# Minibinder substitutions against a Bacillaceae SCP2 sterol-binding domain-containing protein

An arginine stands out at this leucine-rich site on the target, an SCP2 sterol-binding domain-containing protein from Bacillaceae. A script made substitutions in a 67-residue minibinder, building each candidate on the incumbent, the best design so far. All structures and binding changes were predicted by computer, not measured in the lab.

Target sequence: MFIVTECMELSLFLNEFNNRFVQNSHLNLLLPNQAIIVNFESNKEKVQVVLTARGLELSNRQQSPADISLGAEPQQFYELLSGKEKLQKLISRQSIICQGKFRYILLLESLFALNIKGEGEEKNA

Starting binder: MSIIEEALEEYKETLKELIKVNVEDDDVLKEFYEKKKKEGIDPLELEILINVYVNSKNDEIKKVLSQ

At the start, binder E24 formed a salt bridge with that arginine, target R103. Binder Y33 and E47 hydrogen-bonded to target Q88, while binder I3, I4, L44 and I48 covered target L29, L30 and L114. All substitutions below were in the binder.

## 1. E47->Y and N58->V

On this prediction, E47->Y with N58->V would make binding weaker. In helix 4, the tyrosine lay against target L106, E109 and S110 but lacked the glutamate's hydrogen bond to target Q88. Binder E24 also lost its salt bridge. Position 58 made no steady contact either way, so the lost polar links may explain the decline.

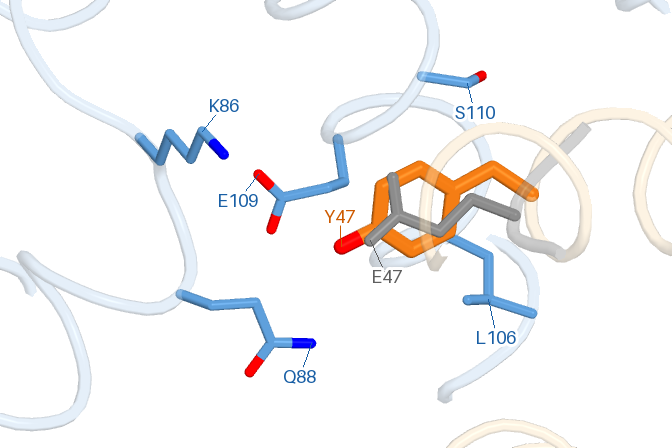
E47->Y near target Q88, L106, E109 and S110, with the old side chain gray, the new one orange and target residues blue. Each close-up shows one of several predicted models, with close polar atoms joined by dashes; the description keeps to bonds found in a majority of the models.

## 2. S2->N and E6->K

For S2->N with E6->K, the predicted consequence was improved binding, and this candidate became the incumbent. Position 2, in the opening loop, still touched target H26, and position 6 in helix 1 stayed off the target. Binder N55 gained contact with target L31, but the contacts did not show which substitution helped.

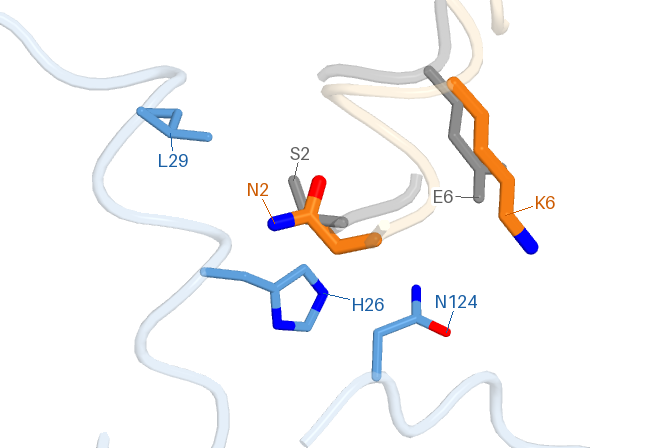
S2->N and E6->K with target H26, L29 and N124.

## 3. E24->W and K57->L

The computed effect of E24->W with K57->L was strongly unfavorable for binding. Both loop positions gave up charged side chains. Tryptophan rested on target R103 but could not form the salt bridge, while leucine lost the lysine's contact with target L29 and its hydrogen bond to the target L31 backbone. Either loss could have mattered.

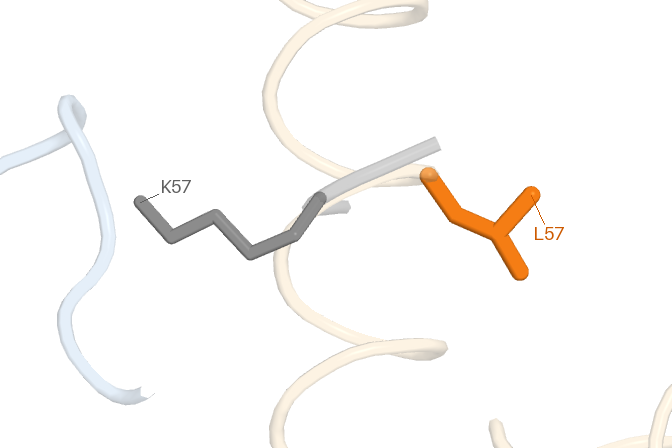
K57->L, with the old binder laid onto the new pose and no target residue close enough to draw.

## 4. E47->R and K57->Y

With E47->R and K57->Y, the binder was predicted to hold the target far more loosely. Arginine turned a like-charge approach to target E109 into a salt bridge, yet target Q88 lost its hydrogen bonds to both binder positions 47 and 33. Binder Y57 made no steady contact. The new charge pair apparently could not offset these losses.

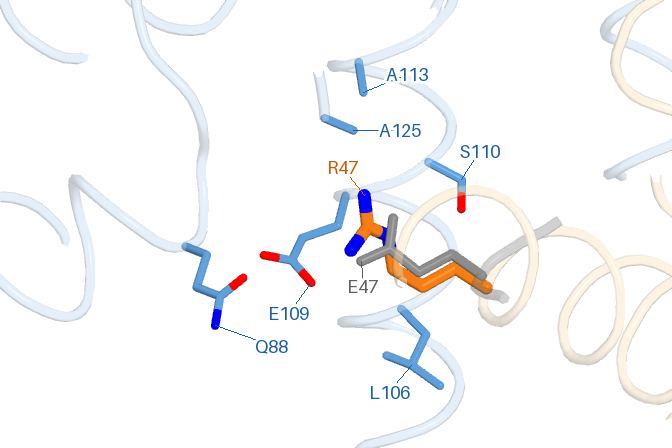
E47->R with target Q88, L106, E109 and S110.

## 5. I4->M and E47->V

As modelled, I4->M with E47->V would make binding much weaker. Binder I4 in helix 1 had nestled among target H26, L27, L29 and L30; methionine held none of them, and binder N2, I3 and L44 lost contacts too. Valine could not hydrogen-bond to target Q88. The pattern suggested that isoleucine helped seat the binder's N-terminal end.

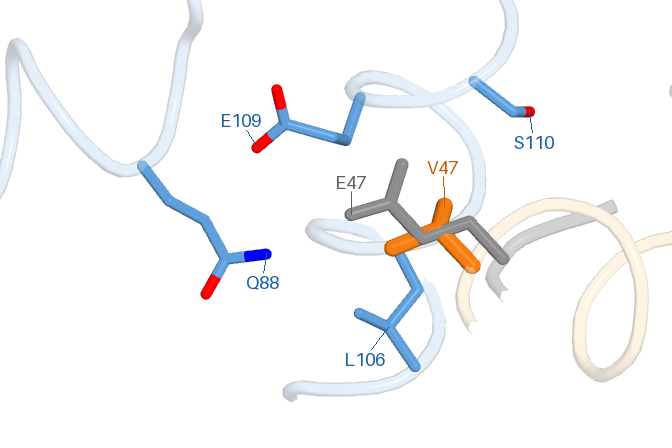
E47->V beside target Q88, L106, E109 and S110.

## 6. I4->Q and E47->Y

After I4->Q and E47->Y, predicted binding worsened sharply. Polar glutamine made no steady contact with the target's leucine patch, and binder N2 and I3 again came away. This time the tyrosine hydrogen-bonded to target Q88, but binder Y33 no longer did.

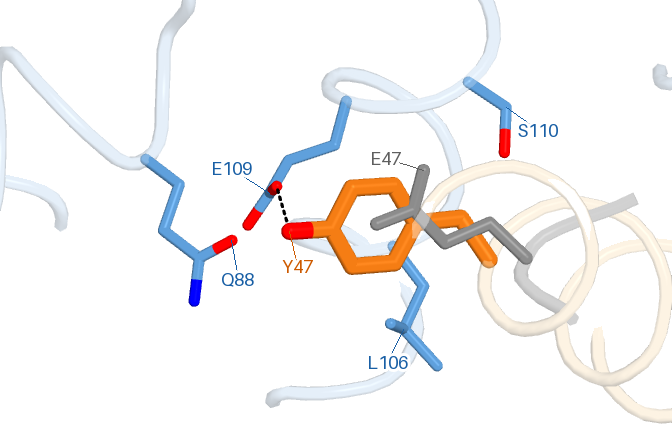
E47->Y beside target Q88, L106, E109 and S110.

## 7. I3->V and E5->V

The modelled effect of I3->V with E5->V was unfavorable for binding. In helix 1, position 3 still met target L114 and position 5 still only grazed target L29. The contacts did not explain the decline.

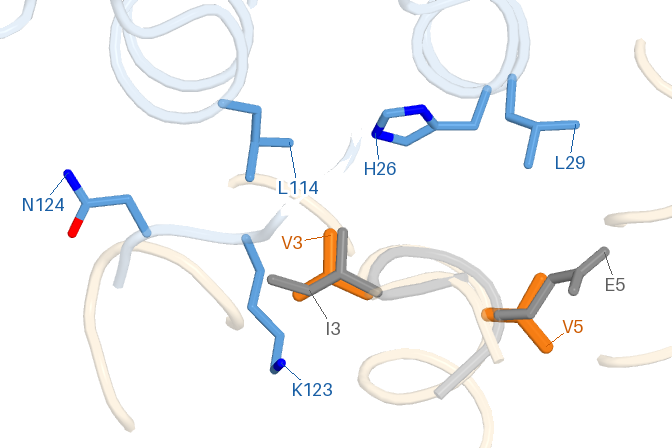
I3->V and E5->V with target H26, L29 and L114.

## 8. I3->R and I48->V

With I3->R and I48->V, the candidate was expected to bind about as well as the incumbent, which was kept. Arginine maintained contact with target L114, perhaps through its aliphatic stem. The shorter valine in helix 4 kept target L30 but lost L114. A new salt bridge from binder D26 to target R103 may have compensated.

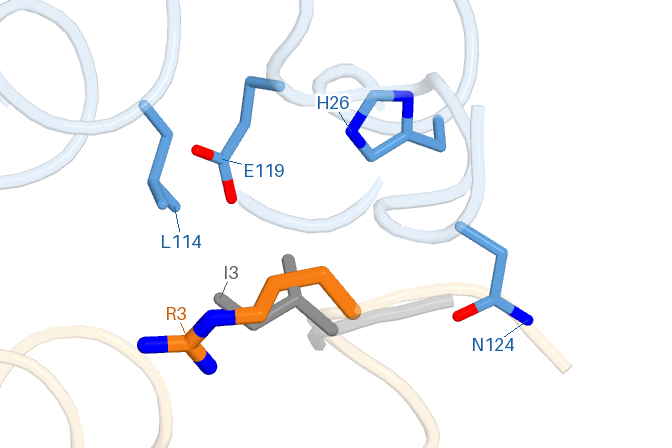
I3->R with target H26, L114 and E119.

## 9. V52->A and K57->R

On this prediction, V52->A with K57->R would weaken binding. Arginine kept the hydrogen bond to the target L31 backbone and added one to target N33, but left target L29. Alanine in helix 4 lost a glancing contact with target L30. Thinner coverage of these leucines may have outweighed the added bond.

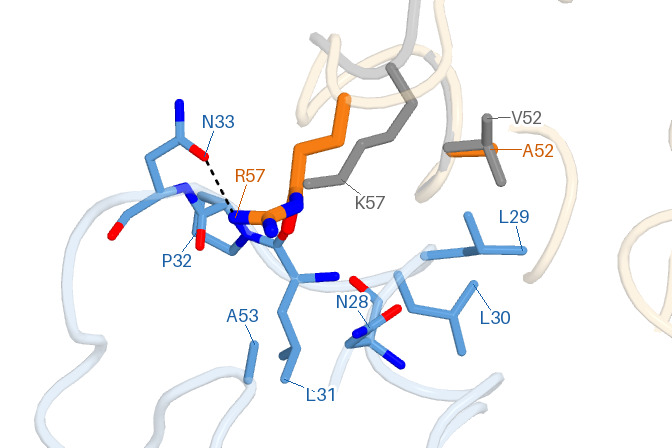
K57->R and V52->A with target L29, L30, L31 and N33.

## 10. I4->Q and N51->R

For I4->Q with N51->R, the computed consequence was far worse binding. The binder could not be placed reliably, so no new contacts could be read. Binder N51 in helix 4 had hydrogen-bonded to target S110 and the backbone of target L106 and L107. Arginine may have been too long for that niche, although I4->Q could also have been responsible.

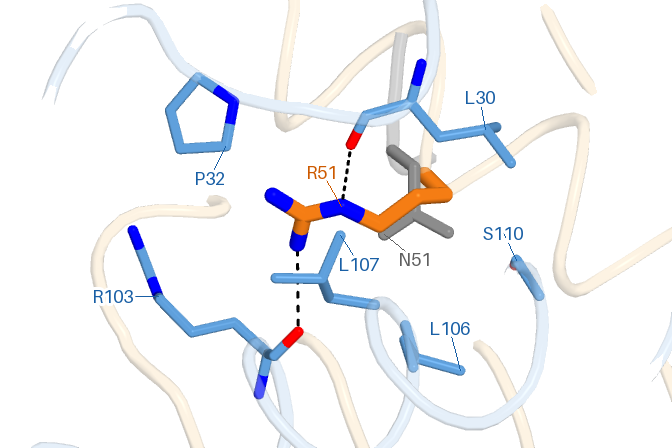
N51->R with target L30, L106, L107 and S110.

## 11. K30->R and E47->R

The predicted effect of K30->R with E47->R was unfavorable for binding. Binder position 30 in helix 3 stayed against target F102. Binder R47 touched target L106 and E109 without a salt bridge, and both hydrogen bonds to target Q88 disappeared, a plausible cause of the decline.

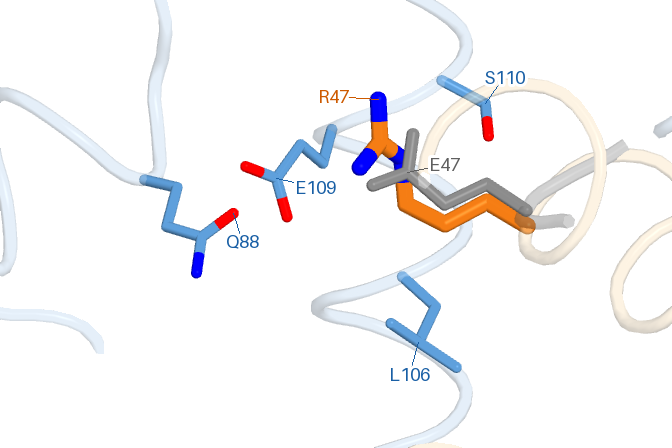
E47->R near target Q88, L106, E109 and S110.

## 12. E24->S and E47->S

With E24->S and E47->S, the binder was modelled as gripping the target more loosely. Binder S24 lost the salt bridge to target R103, and S47 only brushed target Q88 and its surroundings. Serine is polar, but probably lacked the reach or charge to stand in for glutamate.

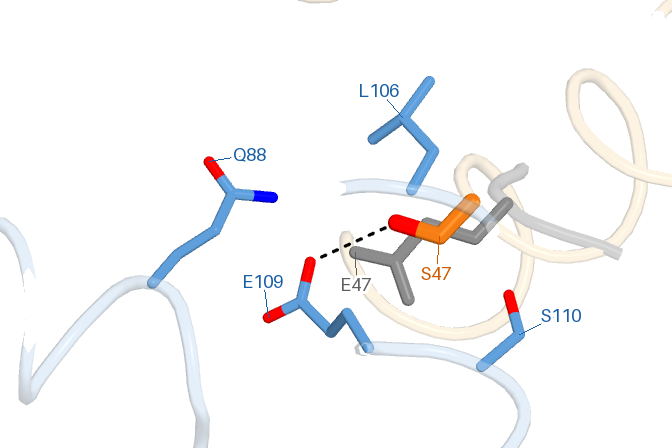
E47->S with target Q88, L106, E109 and S110.

## 13. E24->D and V54->Y

As computed, E24->D with V54->Y would make binding weaker. Aspartate kept the salt bridge to target R103, and the tyrosine in helix 4 added a hydrogen bond to it. However, binder D26 lost its bond to that arginine's backbone, and binder N51 left target L30. The new arrangement may have disturbed the neighboring fit.

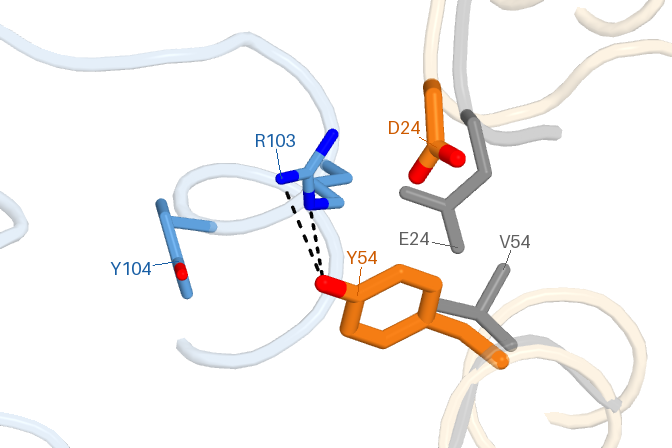
E24->D and V54->Y with target R103 and Y104.

## 14. N2->S and E47->V

Following N2->S and E47->V, predicted binding worsened greatly. The restored serine still touched target H26. Valine again gave up the bond to target Q88, binder L44 left target L114, and binder N51 traded its bonds to the target L106 and L107 backbone for one to target L30. This suggested that helix 4 sat less well.

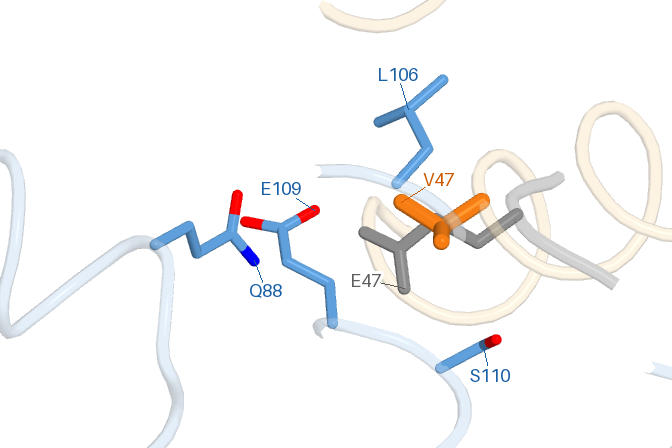
E47->V near target Q88, L106, E109 and S110.

## 15. K30->L and E47->R

The expected effect of K30->L with E47->R was unfavorable for binding. Leucine lay against target F102 as lysine had. As in the earlier E47->R candidates, target Q88 lost both hydrogen bonds, pointing to a shared cause. The salt bridge to target R103 also passed from binder E24 to D26.

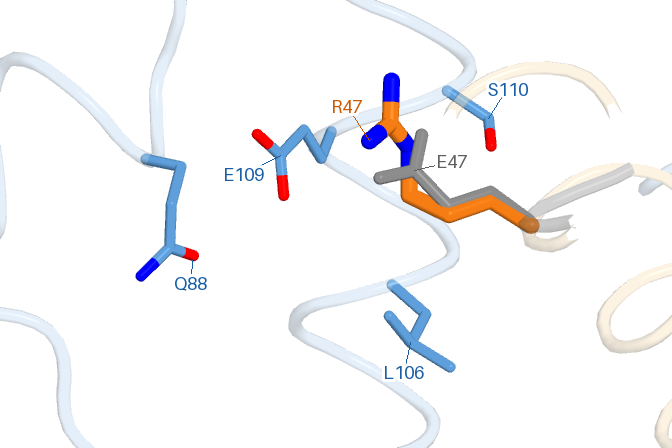
E47->R beside target Q88, L106, E109 and S110.

## 16. I4->W and N55->T

With I4->W and N55->T, the binder was predicted to attach far more loosely. Tryptophan, possibly too bulky, made no steady contact, and binder N2, I3 and L44 lost contacts with it. Threonine in helix 4 kept the hydrogen bond to the target L30 backbone and contact with P32, but no longer lay against target L30 and L31.

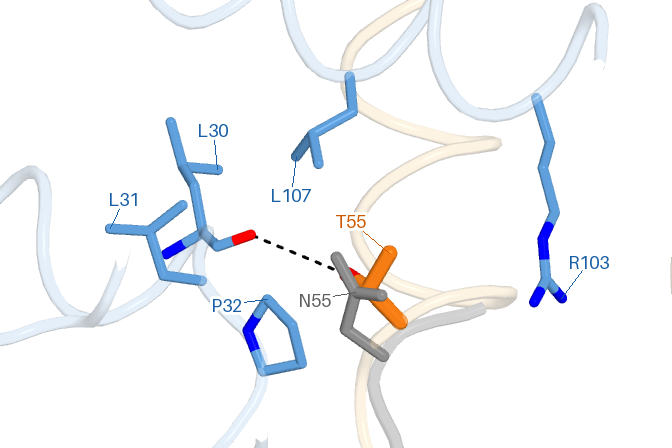
N55->T with target L30, L31 and P32.

## 17. E60->L and K63->R

On this prediction, E60->L with K63->R would make binding stronger, and the candidate became the incumbent. In helix 5, position 60 touched target L29 before and after, while position 63 had no steady contact. Leucine probably suited that nonpolar partner better than glutamate did, though neither substitution was tested alone.

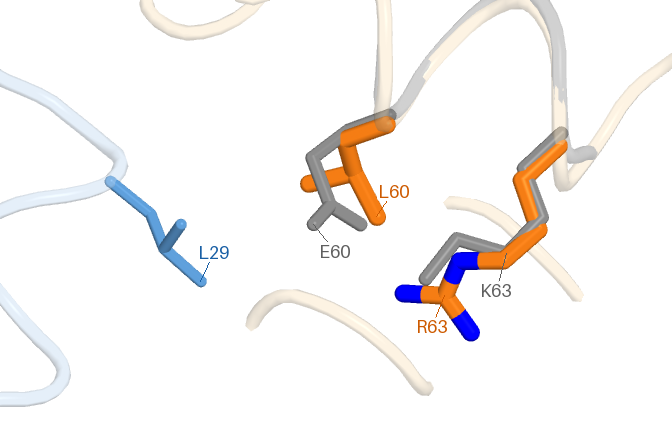
E60->L and K63->R with target L29.

## 18. M1->H and N51->F

For M1->H with N51->F, the modelled consequence was much worse binding. Position 1 stayed off the target. Phenylalanine touched target L30, R103, L106 and L107 but lost all the asparagine's hydrogen bonds, and binder I50 left target L106. Despite the surrounding leucines, this niche appeared to favor a small polar side chain.

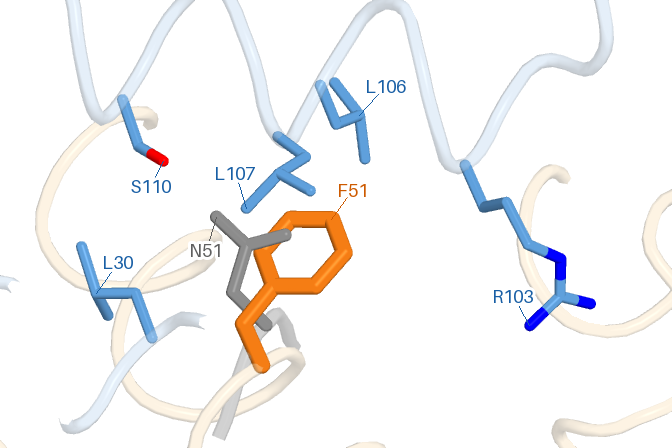
N51->F with target L30, R103, L106, L107 and S110.

## The final design and what the target wants

Candidate 17 was the best overall, carrying S2->N, E6->K, E60->L and K63->R. Its interface was modelled with confidence, and its predicted binding was far better than the starting design's.

Final binder: MNIIEKALEEYKETLKELIKVNVEDDDVLKEFYEKKKKEGIDPLELEILINVYVNSKNDLIKRVLSQ

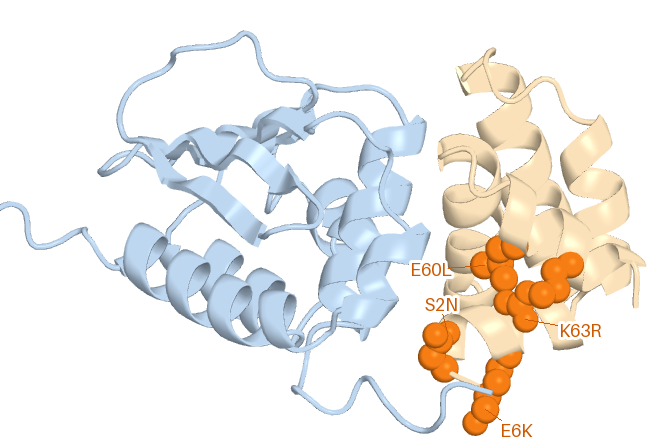
The whole final complex, with the target pale blue, the binder pale orange and side chains that differ from the start as orange spheres.

Because substitutions came in pairs, preferences at single positions remain inferences. The predictions favored aliphatic side chains over the target's leucines: binder I4 against target H26, L27, L29 and L30, and binder L60 against target L29. Binder I3, L44 and I48 covered target L114, with some tolerance at positions 3 and 48.

They also favored well-placed polar groups. These were acidic binder E24 and D26 at target R103, binder Y33 and E47 together at target Q88, and the compact amide of binder N51 at target L106, L107 and S110. Binder N55 and K57 supplied hydrogen bonds to the target backbone around L30 and L31.

The predictions argued against methionine, glutamine or tryptophan at binder position 4, large side chains at 51, and trading the charges at 24 and 57 for hydrophobic bulk. They also favored keeping binder E47: despite its closeness to target E109, every candidate that replaced it was predicted to bind worse.